# Shaping an antibody Fv against a fungal sulfur carrier

The target is a Kickxellaceae sulfur carrier required for molybdopterin biosynthesis: MVSVKVLYFASARDAAKNLEYETVTLSEDTGPRMTSVVDAITRRHPGLAAVLQTAAFSHNQVYCSGDDLEDIQVKDGDEIGIIPPVSGG

The starting Fv, with its heavy and light variable domains: VH: DVQLVESGGGLVQPGGSLRLSCTVSGISVSSITITWVRQAPGKGLEYIGYIRPGGNTHYADSVKGRFTISKDTSKNTVYLQMNSLRAEDTAVYYCARYKYIQGAFTLWGQGTLVTVSS VL: DIQMTQSPSTLSASVGDRVTITCQSSQNLYYGNRLSWYQQKPGKAPKLLIYWASLLHSGVPSRFSGSGSGTEFTLTISSLQPDDFATYYCAGSESSSRLTFGQGTKLEIK

Predicted starting complex, target first:
């Protein structure tokens, strides 16, 4: 069982019930990946699906491509950032 | 505007080799996944393999060991090296951008024809 | 590996008709919803219509819709237009990045 802290920035926070962060426990069989985190948070917050289309991601404060998420294994206590582009106002 | 353009197709004999290019404009190949998909004449679409931004590759069993995907970031180009070609490799070869969040091929090139014939 | 089976293989219809194309996978797809639909016209590359089983890709007309989860999925065109006569493919994955295509459904006028 792996628990990660997910940080929601900007419009991601809006789509995640205005949470700045939440702890997500992953049901794991074979070492969960960043894709496991993305799918878990999208199940919890369906509105994130649209936000994620343009968001950047971080794993322990290191930016990663949305296309590399399957290659990044997560461990208990990891910190995952959901970072949509900033729109001005 | 992001565009993908394939090139390098042509006629080749069985057992021969050919290298296809997928030239990308409007975005860096170092930031996207490029996937090769082929379509034999009159047939459906077949996944061939991909290269991810981090360089990880994967290949369909039908081409594994014969085809190699690589990229040259200075030319913003992805290559498909095809060796030991067979008649059943005859197809239009497309490169496409795979986007994980959509789980889909969001952009396709126009394709390049490879004909493997005696 | 999964297999994706489309039905019907060929469909004849008239402008204004409502049509339905189905796609069945041999196993549950990745998270139950990693299925996409593509349109392809002769001599052209495929074009994405639907992703995540039911979400419309940018610029796709609202007459296209998708539904389903798990192993059975449907593409519906609510009122056929002349531009919609083409071949349609589904693609699904049991894991993240490798997609398997269905064999295609040719939608013909008449």
């Amino acid at each position: 069982m792996v628990s990660v802290k997910v940080l929601y920035f900007a419009s991601a926070r809006d789509a995640a019930k205005n949470l700045e962060y939440e702890t997500v426990t992953l049901s794991e069989d074979t070492g969960p990946r960043m894709t496991s985190v993305v799918d878990a948070i999208t199940r919890r917050h369906p509105g994130l699906a649209a936000v994620l289309q343009t968001a950047a991601f971080s794993h322990n404060q290191v930016y990663c491509s949305g296309d590399d998420l399957e290659d990044i294994q997560v461990k208990d206590g990891d910190e995952i950032g959901i970072i949509p582009p900033v729109s001005g106002g | 505007d992001v565009q993908l353009v394939e090139s390098g197709g042509g006629l080749v004999q069985p057992g021969g080799s050919l290298r296809l290019s997928c030239t990308v404009s409007g975005i860096s190949v170092s930031s996207i996944t490029i996937t090769w998909v082929r379509q034999a004449p009159g047939k459906g679409l077949e996944y061939i393999g991909y290269i991810r931004p981090g360089g990880n590759t994967h290949y369909a069993d039908s081409v594994k060991g014969r085809f190699t995907i690589s990229k040259d970031t200075s030319k913003n180009t992805v290559y498909l090296q095809m060796n030991s070609l067979r008649a059943e490799d005859t197809a239009v070869y497309y490169c496409a951008r795979y986007k994980y969040i959509q789980g889909a091929f969001t952009l396709w090139g126009q394709g390049t024809l490879v004909t493997v014939s005696s | 590996d999964i297999q994706m089976t489309q039905s019907p293989s060929t469909l004849s219809a008239s402008v204004g008709d409502r049509v339905t194309i189905t796609c069945q996978s041999s196993q549950n797809l990745y998270y139950g919803n990693r299925l996409s639909w593509y349109q392809q016209k002769p001599g052209k590359a495929p074009k994405l219509l639907i992703y995540w089983a039911s979400l419309l890709h940018s610029g796709v007309p609202s007459r296209f819709s998708g539904s389903g989860s798990g192993t059975e999925f449907t593409l519906t065109i609510s009122s056929l237009q002349p531009d919609d006569f083409a071949t349609y493919y589904c693609a699904g994955s049991e894991s993240s990045s490798r997609l398997t295509f269905g064999q295609g459904t040719k939608l013909e006028i008449k």

The site is mostly helical. It combines an acidic stretch (Asp67, Asp68, Glu70, Asp71), a face bearing Thr35, Asp39 and Thr42, and a patch where Leu52 and the strand residue Phe57 offer hydrophobic surface near Gln53. Binder residues are labelled heavy or light and numbered sequentially along each chain, not by an antibody scheme; all others are the target's. Every structure and binding outcome here is predicted, not measured.

## Trial 1: heavy Tyr98Met, light Tyr30Leu

These replacements are predicted to be tolerated, and the starting design remains the current lead. Heavy Tyr98 in CDR-H3 only grazes Asp67, as light Tyr30 in CDR-L1 does Thr35 and Asp39, so there may be little to lose. The variant's own pose is uncertain.

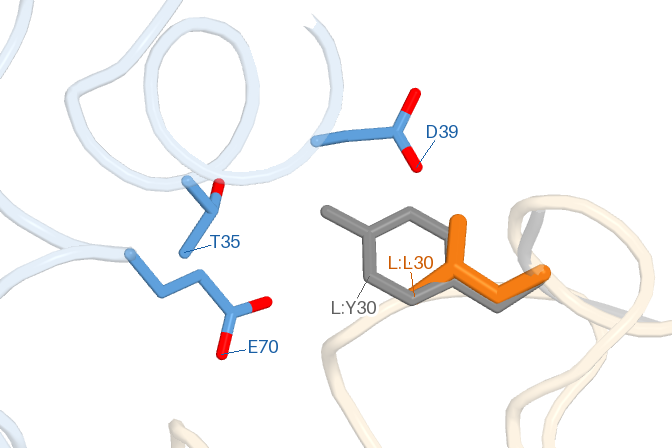
Light Tyr30Leu near Thr35, Asp39 and Glu70, with the old side chain gray, the new one orange and target residues blue. Here and below, any dashes link polar atoms that lie close in one sampled model; only those that persist from model to model count as bonds in the text.

## Trial 2: heavy Thr33Asn, Arg52Tyr, Pro53Ile and Tyr100Trp

The predicted effect is negative. All four original residues engage the acidic stretch: heavy Arg52 forms a salt bridge to Asp71, for example, while heavy Tyr100 hydrogen-bonds to Asp67 and also to Asp39. With no reliable new pose, the cost cannot be assigned.

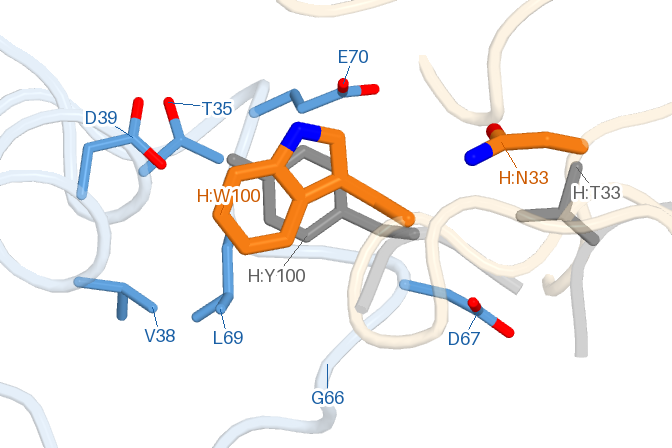
Heavy Tyr100Trp and Thr33Asn, with Thr35, Asp39, Asp67 and Leu69.

## Trial 3: heavy Ser31Gly and Ile101Ser

This pair underperforms in silico. Heavy Ser31 only brushes the target, whereas heavy Ile101 in CDR-H3 packs against Leu52 and Phe57. A small, polar serine plausibly covers that greasy patch poorly, though the pose is too uncertain to confirm it.

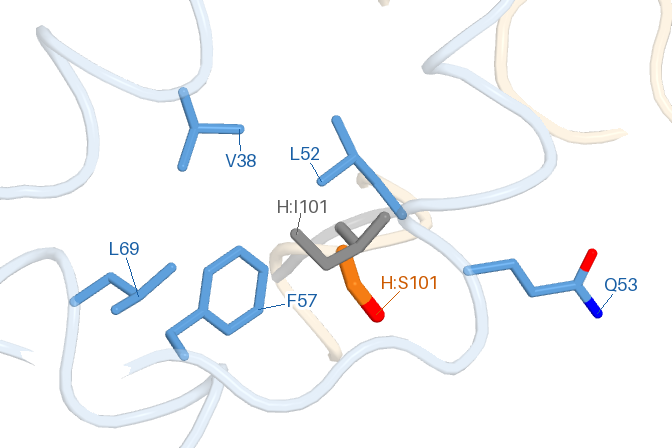
Heavy Ile101Ser beside Leu52, Gln53 and Phe57.

## Trial 4: heavy Ile101Val, light Tyr31Phe

The pair is predicted to be advantageous and becomes the current lead. Valine keeps the hydrophobic contact with Leu52 and Phe57. In CDR-L1, light Phe31, lacking the hydroxyl, still lies against Asp39 and now reaches Arg43. Heavy Gln102 also settles against Gln53. Either replacement could be responsible.

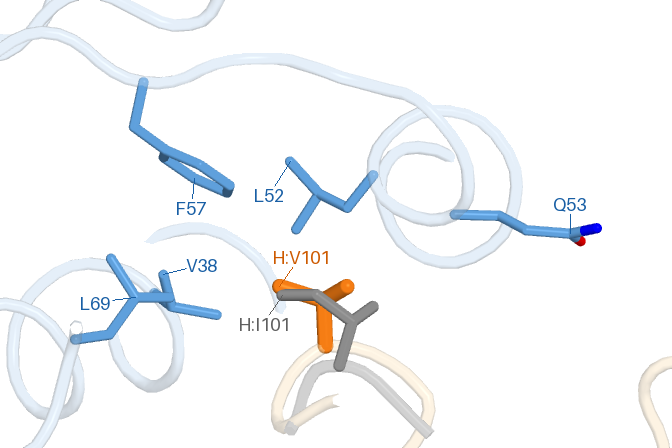
Heavy Ile101Val beside Leu52, Gln53 and Phe57.

## Trial 5: heavy Thr33Ile and Arg52Thr, light Tyr30Ser and Phe31Tyr

This set outperforms the current lead by a wide margin in silico and takes its place. Heavy Ile33 in CDR-H1 trades hydrogen bonds to Asp67 for packing. In CDR-H2, heavy Thr52 gives up arginine's salt bridges to Glu70 and Asp71 but hydrogen-bonds to Asp71, while heavy Tyr50 gains a bond to Glu70 and the heavy Gly54 backbone one to Asp71.

Light Ser30 loses tyrosine's bond to Asp39, and light Tyr31 packs as before. The shorter threonine may let CDR-H2 seat more closely, but no replacement is isolated.

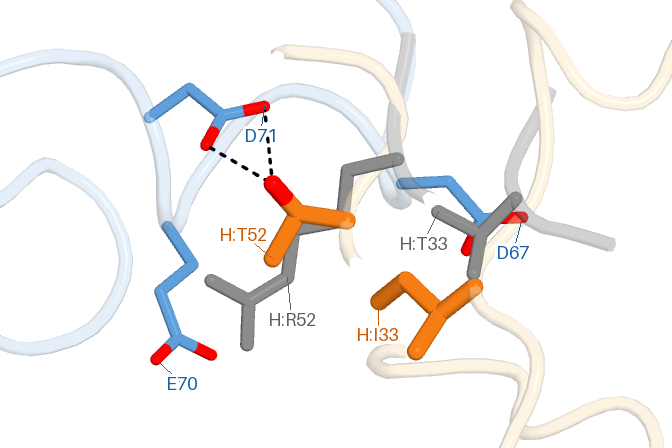
Heavy Arg52Thr and Thr33Ile, with Asp67, Glu70 and Asp71.

## Trial 6: heavy Tyr50His, Tyr98His and Tyr100Arg, light Gly32Leu

The predicted effect is strongly negative. Heavy Tyr100 packs against Thr35, Val38 and Leu69 and hydrogen-bonds to Asp39; arginine loses most of this and forms no salt bridge despite the nearby acids. Heavy His50 keeps the bond to Glu70 without the packing, and the other two positions stay peripheral. The lost ring at heavy 100 is the likeliest cause.

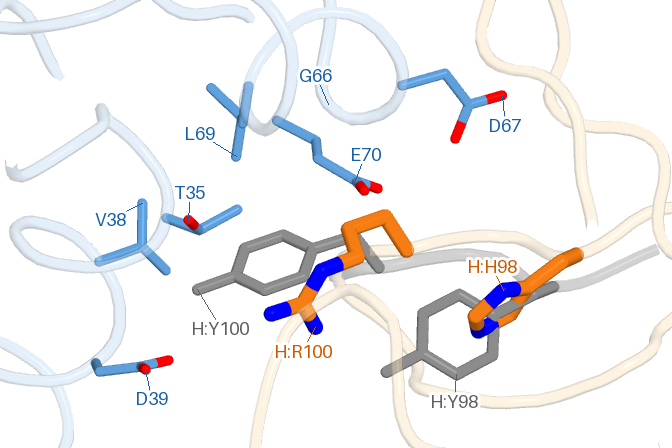
Heavy Tyr100Arg and Tyr98His, with Thr35, Val38, Asp39, Asp67 and Leu69.

## Trial 7: heavy Gly54Ser, Lys99Arg and Tyr100Leu, light Tyr31Asn

Together these are predicted to be severely damaging. Heavy Ser54 adds a hydrogen bond to Asp71, and heavy Arg99 one to the Gln53 backbone. However, heavy Leu100 makes none of tyrosine's hydrogen bonds and leaves Val38 and Leu69, while light Asn31 loses Arg43. The new polar contacts apparently cannot make up for two missing rings.

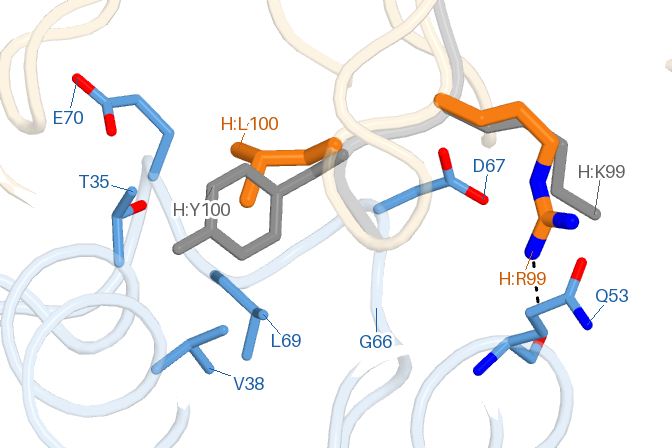
Heavy Tyr100Leu and Lys99Arg, with Thr35, Gln53, Leu69 and Glu70.

## Trial 8: heavy Thr52Gly, light Tyr31Ile

In silico, the variant underperforms badly. Glycine removes the side chain that packs on Glu70 and bonds to Asp71, and heavy Asn56 loses its own bond to Asp71. Light Ile31 touches Asp39 but no longer Arg43. Both sites lose contact, so either could explain the drop.

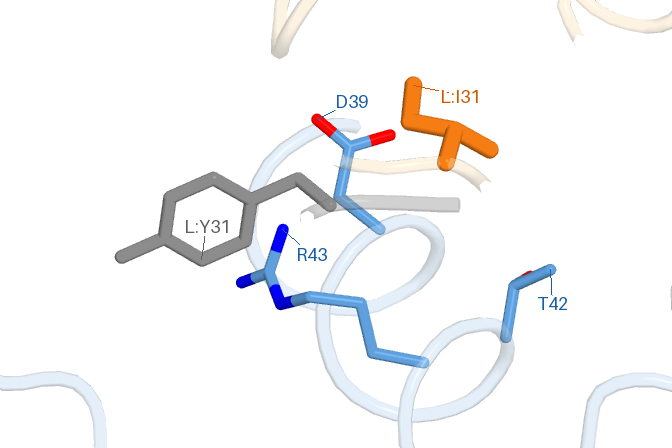
Light Tyr31Ile beside Asp39, Thr42 and Arg43.

## Trial 9: light Gly32His and Tyr51Trp

These replacements are predicted to be damaging. Light Tyr51, a framework residue, both packs on Gln53 and hydrogen-bonds to it; tryptophan keeps only the packing, which may account for the loss. Light His32 adds bulk to CDR-L1 yet merely skims Thr42.

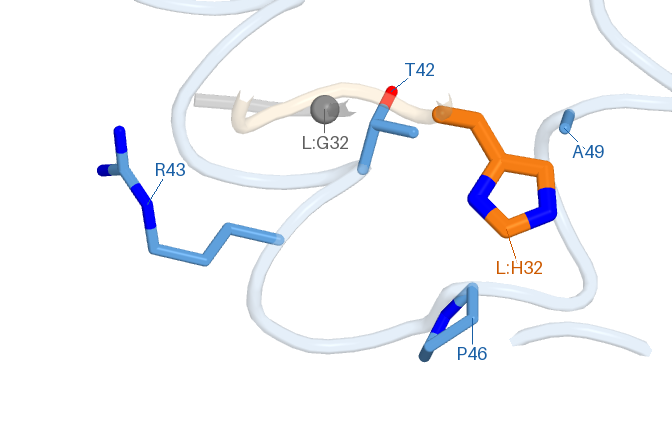
Light Gly32His near Thr42, Arg43, Pro46 and Ala49.

## Trial 10: heavy Pro53Ser, light Ser30Tyr

The predicted effect is sharply negative. Where proline packs on Asp67, heavy Ser53 hydrogen-bonds to that residue's backbone and to Asp71, but heavy Tyr100 loses its hold on Asp67 and Leu69. Light 30 barely reaches Arg43 in either form. Proline's rigidity may matter more to CDR-H2 than extra hydrogen bonds.

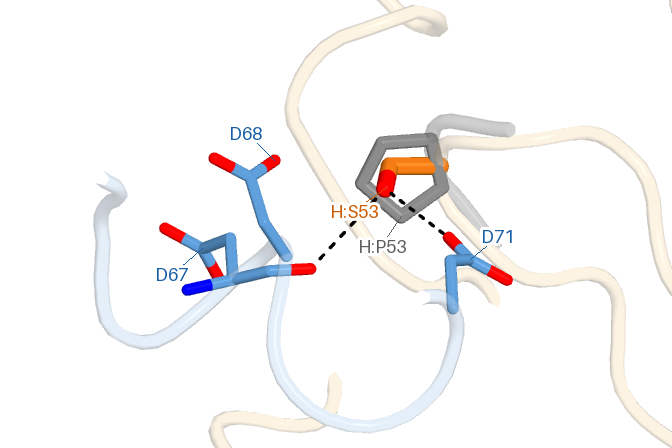
Heavy Pro53Ser beside Asp67, Asp68 and Asp71.

## Trial 11: heavy Tyr50Pro and Lys99Ile

This pair is predicted to be tolerated, leaving the current lead in place. Neither new residue makes steady contact, so heavy Tyr50's bond to Glu70 disappears. Light Ser96 and heavy Tyr100 engage Glu70 instead, which may compensate.

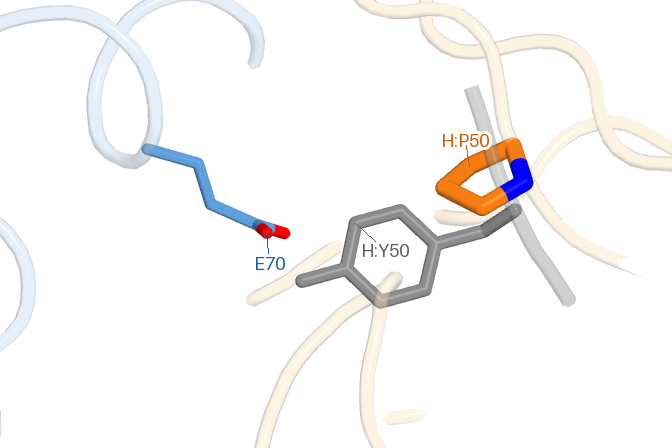
Heavy Tyr50Pro near Glu70.

## Trial 12: heavy Thr52Tyr, light Ser95Lys

The variant underperforms heavily in silico. Heavy Tyr52 spreads over Asp67, Glu70 and Asp71 but loses threonine's hydrogen bond, and the bonds from heavy Asn56 to Asp71 and light Ser97 to Glu70 also go. Light 95 in CDR-L3 stays off the target, suggesting that the bulky ring disturbs this polar network.

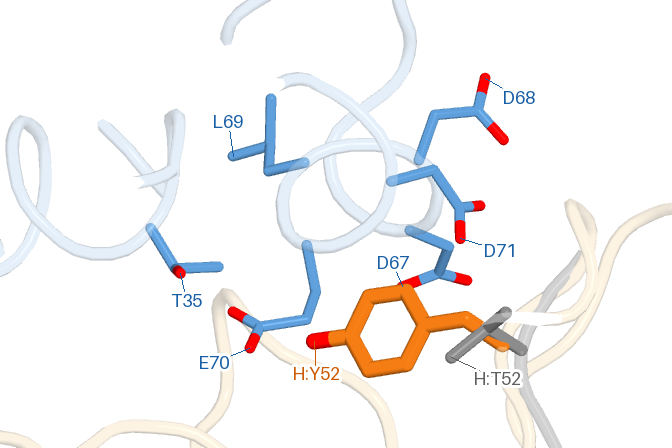
Heavy Thr52Tyr among Asp67, Asp68, Glu70 and Asp71.

## Trial 13: heavy Val101Ile, light Tyr31Phe

The predicted effect is positive, and this becomes the current lead. Isoleucine touches the same Leu52, Gln53 and Phe57 as valine. Light Phe31 shifts from Arg43 onto Val38 and Thr42, keeping Asp39 and adding a backbone hydrogen bond to it. Heavy Gln102 gains a bond to the Gln53 backbone, while heavy Tyr100 loses its bonds to Thr35 and Asp39. Shedding the hydroxyl may let light 31 settle against the helix, though isoleucine could also contribute.

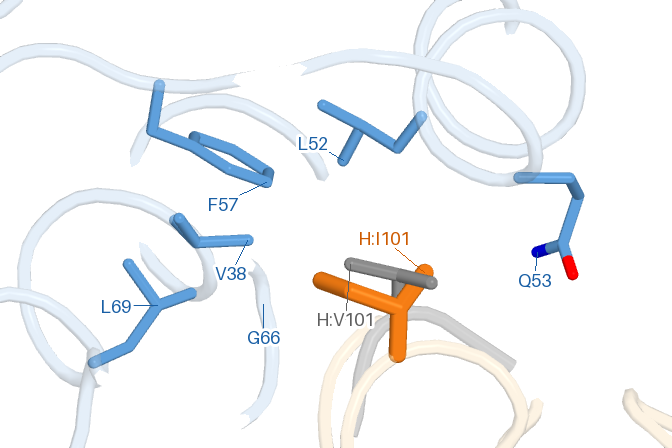
Heavy Val101Ile beside Leu52, Gln53 and Phe57.

## Trial 14: heavy Thr57Ala, light Leu55Ser

The predicted effect is neutral, so the current lead stands. Heavy 57 makes no steady contact before or after. Light Ser55 in CDR-L2 gives up leucine's packing on Gln53, which therefore looks dispensable.

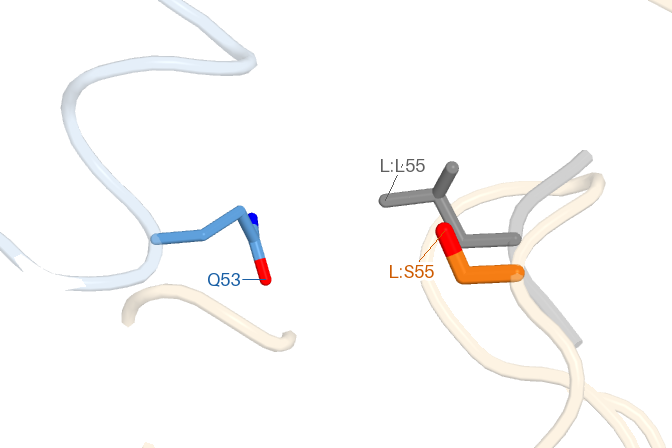
Light Leu55Ser near Gln53.

## Trial 15: light Phe31Tyr and Leu55Ser

This combination underperforms in silico. Light Tyr31 leaves Val38, Asp39 and Thr42 for Arg43 and Pro46, and heavy Gln102 loses its bonds to Gln53. Light Ser55 again makes no contact; since it is tolerated in trial 14, the added hydroxyl at light 31 is the likelier cause.

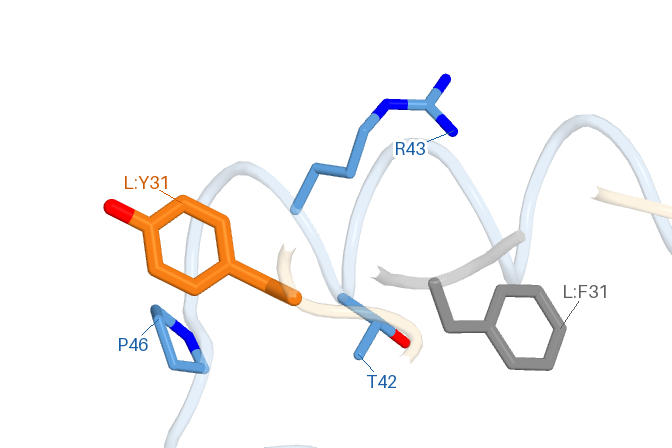
Light Phe31Tyr with Thr42, Arg43 and Pro46, the old binder laid onto the new pose.

## Trial 16: light Phe31Tyr and Glu94Lys

The pair is predicted to be damaging. Light Tyr31 retains only packing on Asp39, losing Val38, Thr42 and the backbone bond. The charge reversal in CDR-L3 makes no steady contact, although an indirect effect is possible.

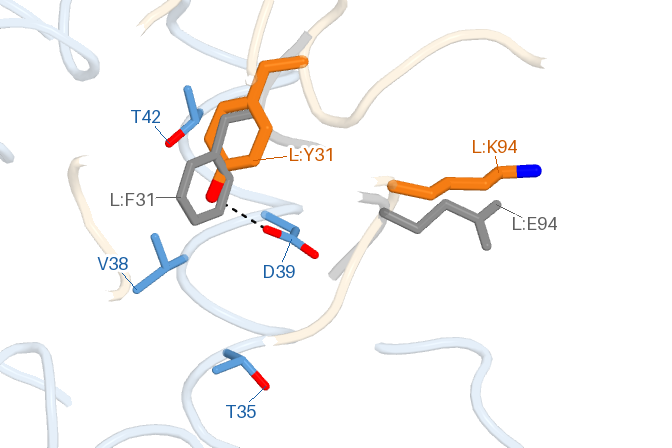
Light Phe31Tyr and Glu94Lys, with Thr35, Val38, Asp39 and Thr42.

## Trial 17: light Phe31Tyr and His57Gln

Here the predicted effect is negative. Light Tyr31 lies on Asp39 and Arg43, while light 57 stays clear of the target. Heavy Tyr100 regains its bonds to Thr35 and Asp39, but heavy Gln102 loses Gln53. Three losses with different partners point to phenylalanine suiting light 31 better in this background.

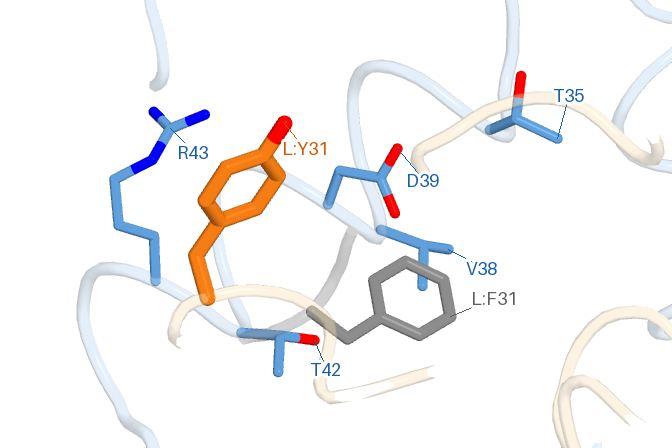
Light Phe31Tyr beside Val38, Asp39, Thr42 and Arg43.

## Trial 18: heavy Tyr50Met, light Trp52Tyr

These replacements underperform in silico. Heavy Met50 abandons Glu70, and light Ser97 loses its bonds there too. In CDR-L2, the smaller light Tyr52 covers Ala49 but not Gln53. Because trial 11 tolerates losing heavy Tyr50, suspicion falls on the missing tryptophan, although Glu70 finds new partners in that trial.

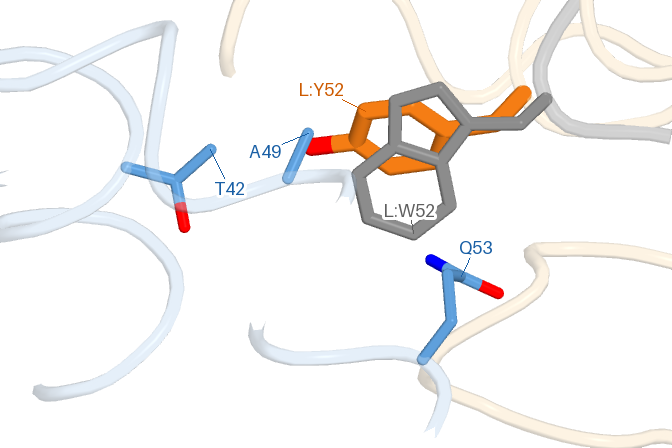
Light Trp52Tyr beside Thr42, Ala49 and Gln53.

## The final design

The best design overall comes from trial 13: VH: DVQLVESGGGLVQPGGSLRLSCTVSGISVSSIIITWVRQAPGKGLEYIGYITPGGNTHYADSVKGRFTISKDTSKNTVYLQMNSLRAEDTAVYYCARYKYIQGAFTLWGQGTLVTVSS VL: DIQMTQSPSTLSASVGDRVTITCQSSQNLSFGNRLSWYQQKPGKAPKLLIYWASLLHSGVPSRFSGSGSGTEFTLTISSLQPDDFATYYCAGSESSSRLTFGQGTKLEIK

It carries heavy Thr33Ile and Arg52Thr with light Tyr30Ser and Tyr31Phe. It far outperforms the start in silico, and its interface is modelled with confidence.

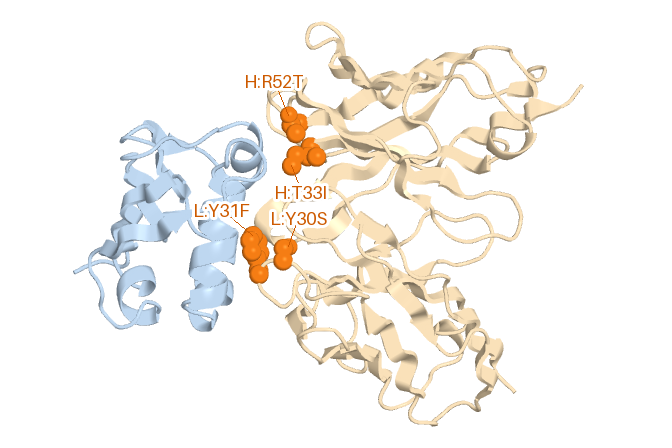
The whole final complex, with the target pale blue, the binder pale orange and side chains that differ from the start as orange spheres.

## What this target wants

At the acidic stretch, the predictions favor compact hydrogen-bonding partners: heavy Thr52, Asn56 and the Gly54 backbone at Asp71, and light Ser97 at Glu70. Heavy Ile33 and Pro53 pack on Asp67, which also forms a salt bridge with heavy Arg97.

Elsewhere they favor rings and hydrophobic side chains: tyrosine at heavy 100 against Thr35 and Leu69, isoleucine or valine at heavy 101 on Leu52 and Phe57, and phenylalanine at light 31 across Val38, Asp39 and Thr42. Light Trp52 covers Ala49 and Gln53, and heavy Gln102 hydrogen-bonds to the latter.

Since every trial combines replacements, the warnings are inferences. The predictions disfavor glycine or tyrosine at heavy 52, serine at heavy 53 or 101, replacing heavy Tyr100, and giving up the ring at light 31. They give no reason to add positive charge simply because the site is acidic, or to chase hydrogen bonds at the expense of packing.